Q: The target is a histidine kinase from Thermodesulfobacteriota, possibly just one domain of it.

Target sequence: MDLFQLREQFSRDGILMCFNGPFSHSIIEEIGIAIRNHLAAENIARMAVQDVFAVYIEMTQNARNYLTRRDISPAEAGSATIVIARRDEFYSVTSGNVILNDDVEQLRTRIDHIKAQAPDELKKLIRQQLRAEVQPGAMGAGIGLMEMAKRASGRLEYSVRPVDGRHSFFTLTAHI

Starting nanobody, numbered sequentially: EVQLVESGGGLVQAGGSLRLSCVASGITSRIYGMAWYRQPPGNERDWVATILYGDTEYADSVKGRFTVSRDNAKNTLYLQMNSLEPEDTATYYCWDKFTDIWGQGTLVTVSS

Predicted starting complex, target first:
Amino acid sequence: MDLFQLREQFSRDGILMCFNGPFSHSIIEEIGIAIRNHLAAENIARMAVQDVFAVYIEMTQNARNYLTRRDISPAEAGSATIVIARRDEFYSVTSGNVILNDDVEQLRTRIDHIKAQAPDELKKLIRQQLRAEVQPGAMGAGIGLMEMAKRASGRLEYSVRPVDGRHSFFTLTAHI
Amino acid sequence: EVQLVESGGGLVQAGGSLRLSCVASGITSRIYGMAWYRQPPGNERDWVATILYGDTEYADSVKGRFTVSRDNAKNTLYLQMNSLEPEDTATYYCWDKFTDIWGQGTLVTVSS
Repeated sequence: MDLFQLREQFSRDGILMCFNGPFSHSIIEEIGIAIRNHLAAENIARMAVQDVFAVYIEMTQNARNYLTRRDISPAEAGSATIVIARRDEFYSVTSGNVILNDDVEQLRTRIDHIKAQAPDELKKLIRQQLRAEVQPGAMGAGIGLMEMAKRASGRLEYSVRPVDGRHSFFTLTAHI
Repeated sequence: EVQLVESGGGLVQAGGSLRLSCVASGITSRIYGMAWYRQPPGNERDWVATILYGDTEYADSVKGRFTVSRDNAKNTLYLQMNSLEPEDTATYYCWDKFTDIWGQGTLVTVSS
């Protein structure tokens, strides 16, 4: 690793924070608090700080919950990655983690459906999800994507890159 | 090691008030997304109220009567229940969105 080249790329891309590793609840929160404090100190609108923070939390929790639910070991998955960047007046929050190939089409369908919804419709869908079922594991992931889309005003982008016969690398970016 | 412990349930007359508490331990990120649910006798668990990134939402049946709030310093979620009706009789559970963990529940009985 050439750290100077990495620093130059961070500067070109406006990268404020990059974390690559296993996400524990404590790491997610500690980094989240640091990000919120940093953005607040830059005299940025309080609502934008809250949106970046909320999207960061939802993305990291989704990645963690997926890897745990699918029992993807560190040897299979490598690490999950999160990047927060600023370009001009906009922020981006990007997460990346391995997913099973069997999950790719369901994930595409779900994200595409959510992206098609207006923010007011997303609020209604979140309420519906809260009322619809109380099954273990089902509620958080569904609400999280809708919360992200609501705060990004529908500006979610994703990509899926094949890795091997069982795995693809999933990337999700929210623009705020 | 995440635990959610509800308290404050009991027997109350219709029109009365109760405040439920849910003390969370072992996780700090749960502060951002928690909810109350209730299970009436012989029925399925119903959503009551949610607090998510400071925003609150309520089921229509409790709106205006119930208030969800939190105390970050005590890591505690509250449900203030006013103008209680016999239909509010249920076991009340708190739920953490991020860990998908439930408390053991606290029974509320509203007598006519």

A: All structures and binding effects here are predicted by computation, not measured.

Q: What do Y32->E in the binder's CDR1 and D100->S in CDR3 do in the first round?

A: They are predicted to boost binding, and they form the working design. Y32 gives up packing against target F53, D100 loses its hydrogen bond to target G137's backbone, and neither replacement finds a lasting partner. The benefit may be indirect: binder R30 gains a salt bridge with target E30, and binder I31 settles against target E29 and I57.

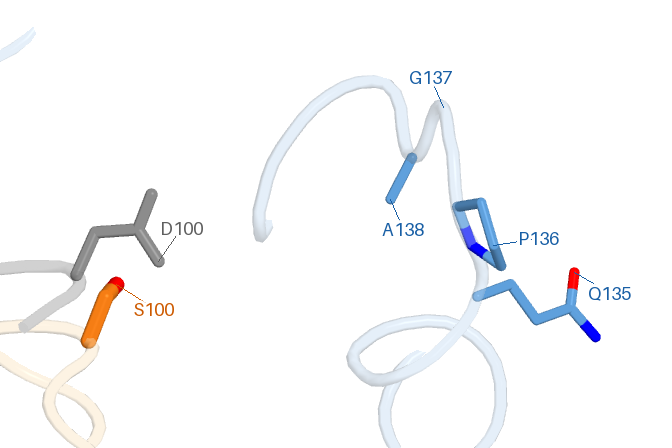
D100->S near target Q135, P136 and G137, with the old side chain gray, the new one orange and target residues blue. These views use one predicted model apiece and draw its polar contacts as dashes; the text counts only contacts that most of the models share.

Q: How about E57->Y in CDR2 with F98->H in CDR3?

A: Predicted binding is essentially unchanged, so neither is kept. Binder Y57 trades a salt bridge with target K123 for packing on I126, R127 and L130 and a hydrogen bond to K150. The more polar H98 only grazes target I57 and Q61, where phenylalanine packs. A gain and a loss may be cancelling.

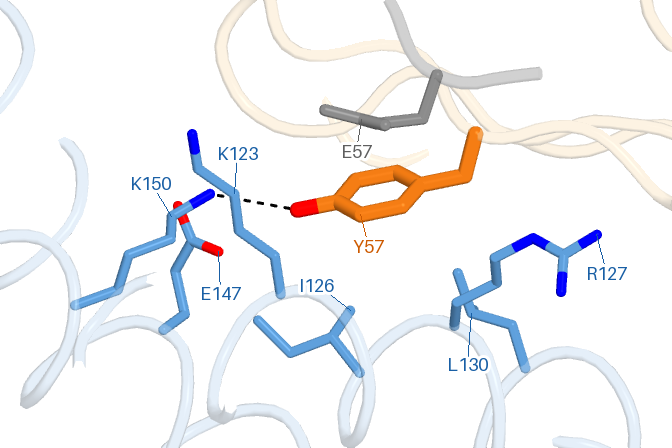
E57->Y with target K123, I126, R127, L130 and K150.

Q: And E57->M with F98->L?

A: The pair is about level by the score, and the working design stays. Methionine loses the bridge to target K123 but lays its nonpolar chain against I126 and L130. Binder L98 packs on target Q61 and makes a backbone hydrogen bond to it, but no longer reaches target I57.

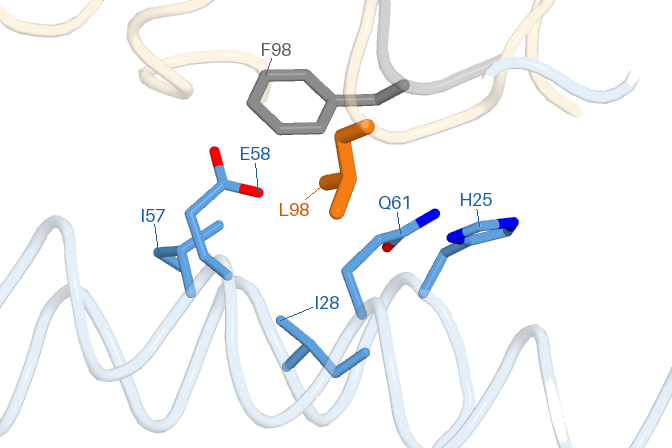
F98->L with target H25, I57, E58 and Q61.

Q: What happens with L52->K and A59->Q in CDR2, plus W95->L in CDR3?

A: This variant is predicted to bind far worse. Binder K52 forms a salt bridge with target E58 while binder K97 loses its own, so the lysines may compete for one acid. L95 lacks tryptophan's packing on target E133, and binder position 59 only skims the target either way.

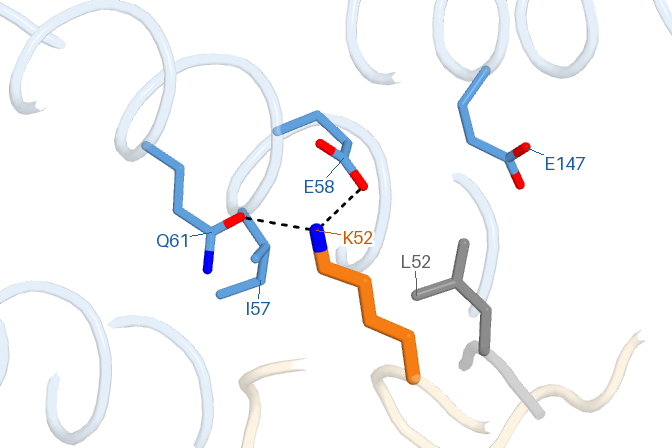
L52->K with target I57, E58, Q61 and E147.

Q: What about Y53->V in CDR2 and K97->F in CDR3?

A: Predicted binding is greatly reduced, with no reliable placement on the target. In the working design, Y53 lies against target F53, A54, I57, E58, E147 and R151, and hydrogen-bonds to E58, while binder K97 pairs with that same acid. Valine lacks the ring and hydroxyl, and phenylalanine the charge, so either could be responsible.

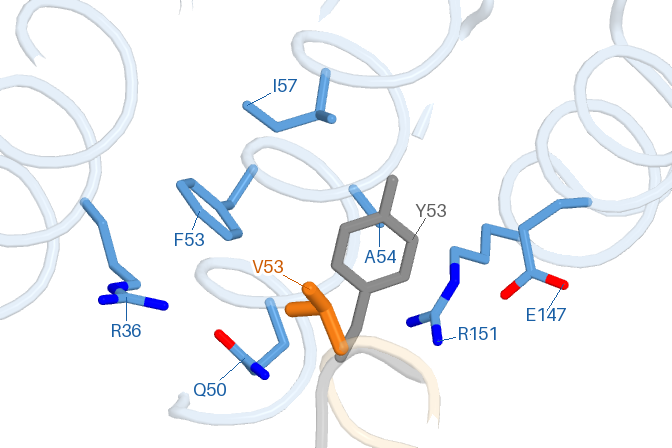
Y53->V, laid onto the earlier design's pose, with target F53, A54, I57 and E147.

Q: How do L52->D and W95->Y fare?

A: They are far inferior by the score, and the binding geometry is uncertain. Binder L52 sits at the edge of target E58 and E147, which might repel an aspartate. Tyrosine may also be a poor substitute for the broader W95 ring against target E133.

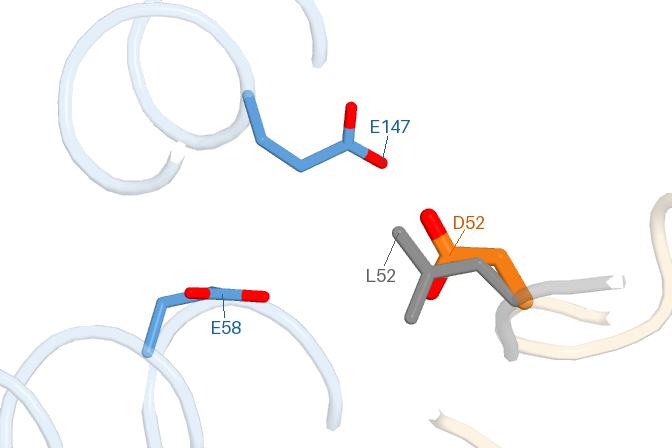
L52->D with target E58 and E147.

Q: What comes of R30->K in CDR1 with F98->Y?

A: The pair is predicted to diminish binding. Binder R30 bridges target E29 and E30 and packs on I33, whereas lysine holds none of these despite its matching charge. Binder Y98 keeps target Q61 but exchanges I57 for H25. Either change could carry the cost.

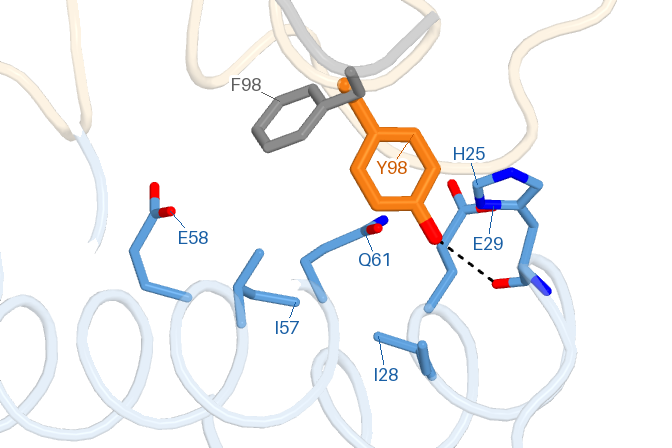
F98->Y with target H25, I57 and Q61.

Q: And R30->N with Y53->N?

A: The design is predicted to bind much worse, and no dependable pose emerges. The small, neutral asparagines cannot supply R30's salt bridges or Y53's broad aromatic face. Both this round and the valine round remove Y53, which suggests its ring matters.

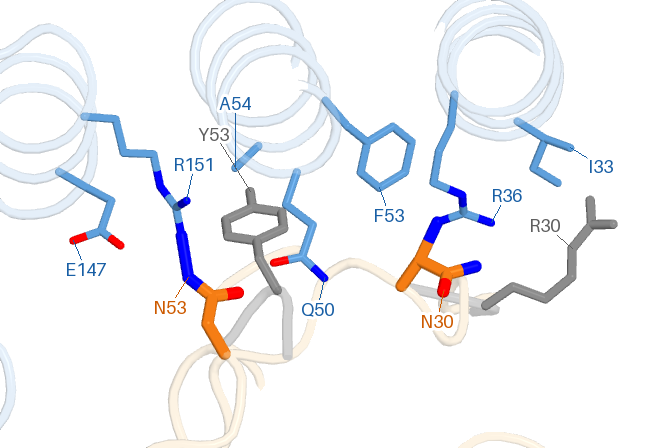
Y53->N and R30->N with target I33, F53, A54 and E147.

Q: What do D55->P and Y58->V do in CDR2?

A: Predicted binding is reduced. Proline removes binder D55's salt bridge with target R151, and binder V58 loses the backbone hydrogen bond to target R127. Since that bond needs no particular side chain, the loop may have shifted.

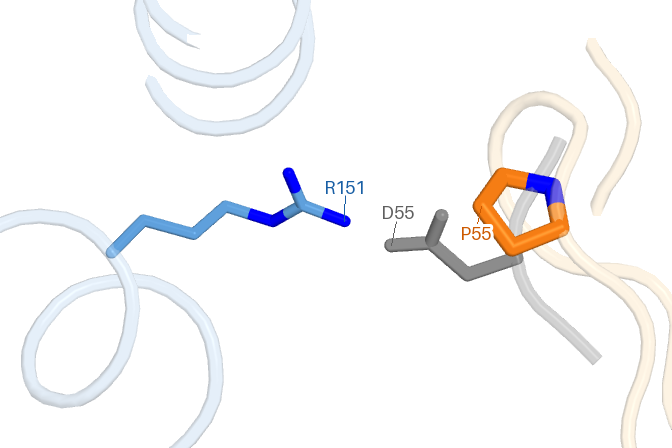
D55->P with target R151.

Q: What if E57->M comes with W95->N?

A: That combination is predicted to diminish binding sharply, leaving no trustworthy pose. Methionine is tolerated alongside F98->L, so suspicion falls on asparagine, which offers little of W95's flat surface for packing on target E133.

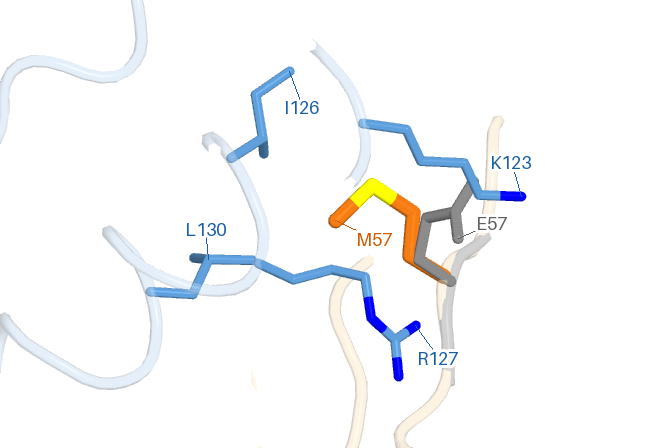
E57->M, laid onto the earlier design's pose, with target K123, I126, R127 and L130.

Q: How about R30->G, K97->R and T99->R together?

A: Predicted binding is improved, and all three enter the working design. In CDR3, R99 packs on target H25 and forms a salt bridge with E29, where threonine has no stable contact. R97 keeps the bridge to target E58 but drops the packing on I143. Glycine surrenders R30's contacts, yet neighbouring binder T28 and S29 now engage target E29, and S29 also reaches R36. Its flexibility may let CDR1 settle differently, though no mutation is isolated.

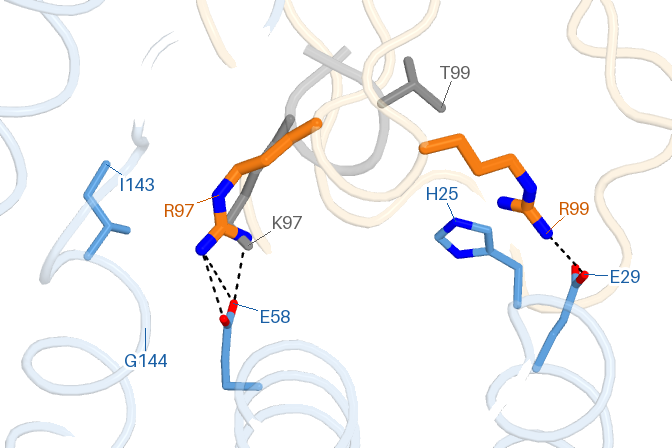
K97->R and T99->R with target H25, E29, E58 and I143.

Q: What about T28->K in CDR1 with E57->Y?

A: The pair is superior by the score and is carried forward. Binder T28 hydrogen-bonds to target E29; K28 does so through its backbone, packs there too, and adds a salt bridge with target E30. Binder Y57 replaces glutamate's bridge, now to target R127, with packing across K123, I126, R127 and L130 and a hydrogen bond to K150. A ring plausibly suits that patch because the long stems of lysine and arginine extend its nonpolar surface.

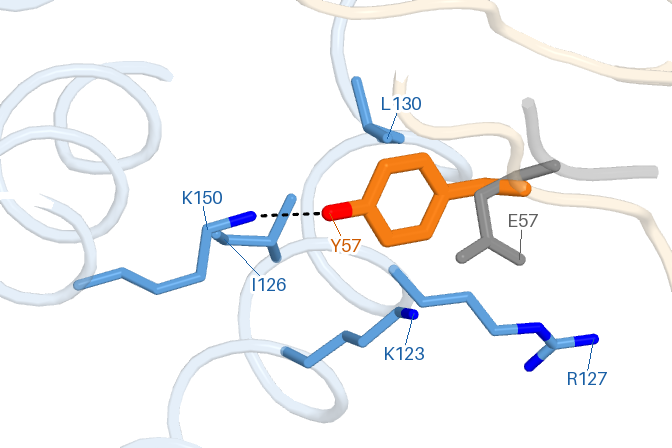
E57->Y with target K123, I126, R127, L130 and K150.

Q: And Y57->F with Y58->Q?

A: Predicted binding is practically unchanged, so both tyrosines stay. Binder F57 covers the same target residues without the hydrogen bond to K150, and binder Q58 retains the backbone bond to target R127. The ring at 57 appears to matter more than its hydroxyl.

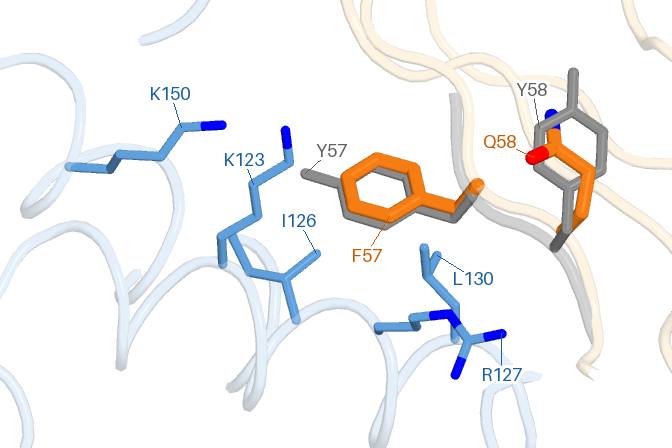
Y57->F and Y58->Q with target K123, I126, R127, L130 and K150.

Q: What is the effect of E32->L and Y57->D?

A: They are predicted to diminish binding. In the working design, binder E32 now bridges target R36 and hydrogen-bonds to Q50; leucine offers only packing on target F53 and I57. Binder D57 pairs with target R127 but leaves K123, I126 and L130 uncovered. Each site seems to get less suitable chemistry.

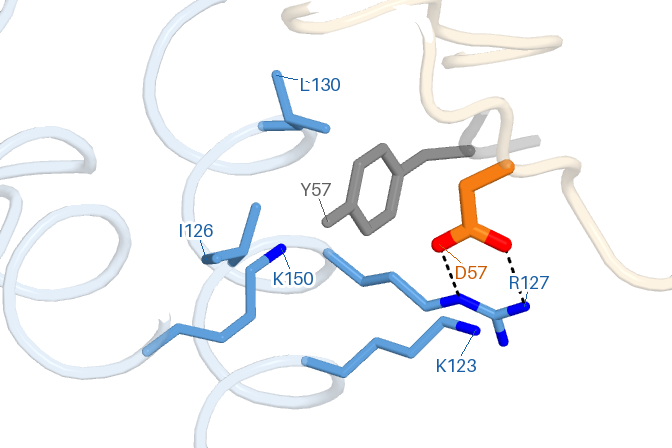
Y57->D with target K123, I126, R127 and L130.

Q: How do L52->S and Y53->N turn out?

A: They are far inferior by the score. Binder S52 hydrogen-bonds to target E147 in place of leucine's packing. N53 keeps the hydrogen bonds to target E58 and R151 but loses packing on F53, I57, E58 and E147, and binder E32's bridge to target R36 also disappears. Hydrogen bonds apparently cannot replace the lost surface.

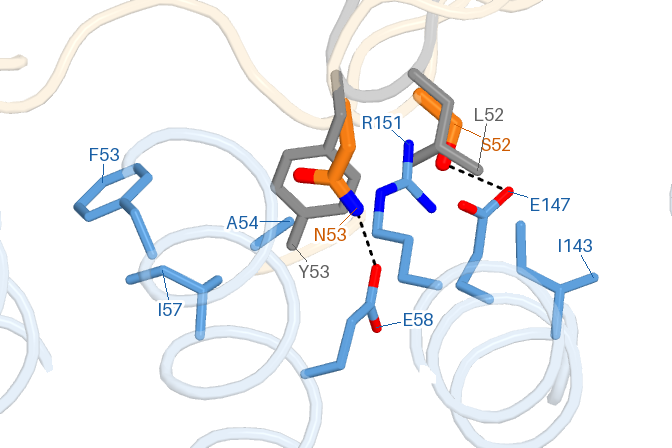
Y53->N and L52->S with target F53, A54, I57, E58 and E147.

Q: What about Y57->N with R97->S?

A: The variant is predicted to bind worse. Of the tyrosine's partners, binder N57 keeps only target L130. Short, uncharged S97 loses arginine's salt bridges to target E58 and E133 and merely brushes Q61 and M139. Both losses plausibly contribute.

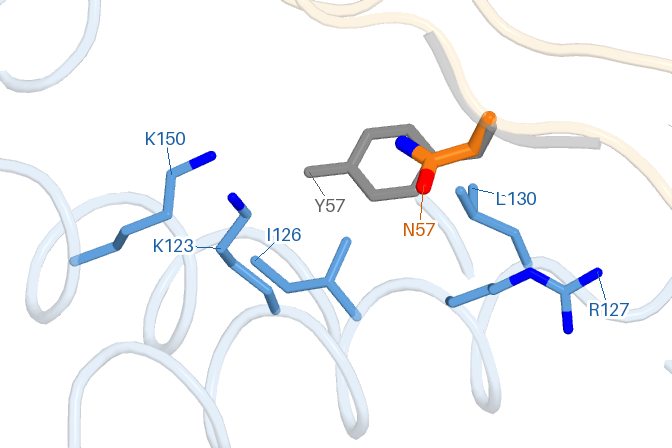
Y57->N with target K123, I126, R127, L130 and K150.

Q: And I27->H and E32->T in CDR1, with R99->E?

A: Predicted binding is reduced. Binder E99 still contacts target H25, but puts a negative charge beside E29, where arginine makes a salt bridge. Binder K28 and S29 also lose their hydrogen bonds to that acid. T32 packs on target I57 but abandons R36 and Q50, while binder position 27 has little contact before or after. Charge repulsion is a likely contributor.

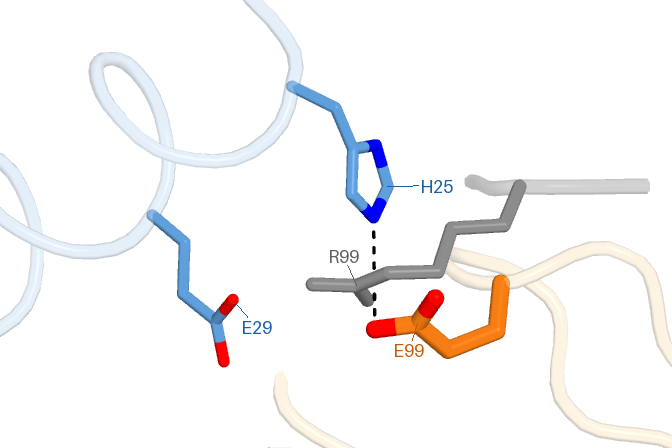
R99->E with target H25 and E29.

Q: What do L52->F, W95->I and F98->L do?

A: Together they are predicted to bind far worse. Binder F52 broadens its packing from target E147 to include E58 and I143. However, I95 touches target P136 instead of tryptophan's E133 and V134, and L98 loses target Q61. Since L98 is tolerated earlier, the mutations at 95 and 52 are the likelier causes.

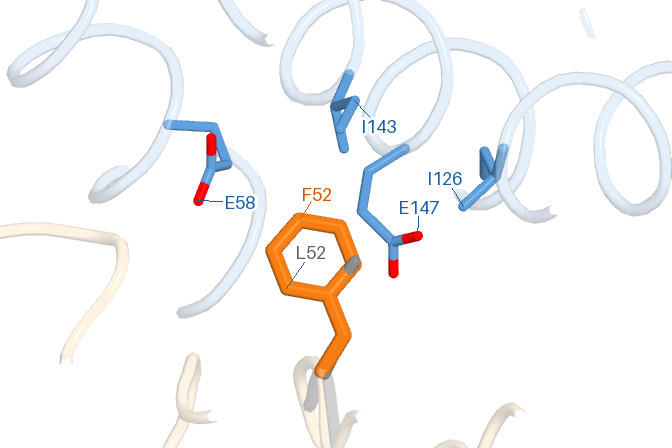
L52->F with target E58, I143 and E147.

Q: Which design is best overall?

A: The working design from round twelve, carrying T28->K, R30->G, Y32->E, E57->Y, K97->R, T99->R and D100->S. It is predicted to bind far better than the start, with a confidently modelled interface.

Final sequence: EVQLVESGGGLVQAGGSLRLSCVASGIKSGIEGMAWYRQPPGNERDWVATILYGDTYYADSVKGRFTVSRDNAKNTLYLQMNSLEPEDTATYYCWDRFRSIWGQGTLVTVSS

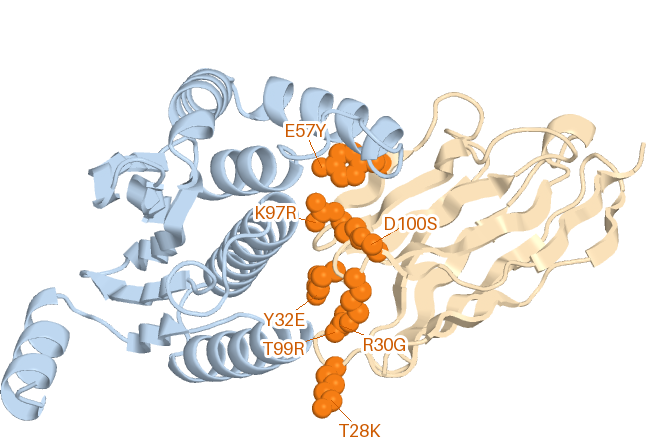
The final complex, target pale blue and binder pale orange, with side chains that differ from the start as orange spheres.

Q: What does this target want from a binder?

A: The predictions favor large aromatic side chains on its mostly helical surface. Binder Y53 covers target F53, A54 and I57, and W95 rests on target E133 and V134. Tyrosine or phenylalanine at binder 57 lies across target I126, R127 and L130, beside framework W47. Binder F98 packs on target I57 and Q61 but seems more tolerant of change.

Around these, they favor complementary charges. Binder K28 and R99 meet target E30 and E29, and binder R97 meets target E58 and E133. Acidic binder E32, D55 and D60 pair with target R36, K150/R151 and R127, respectively.

They disfavor replacing binder Y53, W95 or L52, as every such variant is predicted to bind far worse. Also best avoided are short polar residues at binder 57, proline at 55, loss of the positive charge at 97 and an acid at 99. Every round combines mutations, so these single-position preferences remain inferences.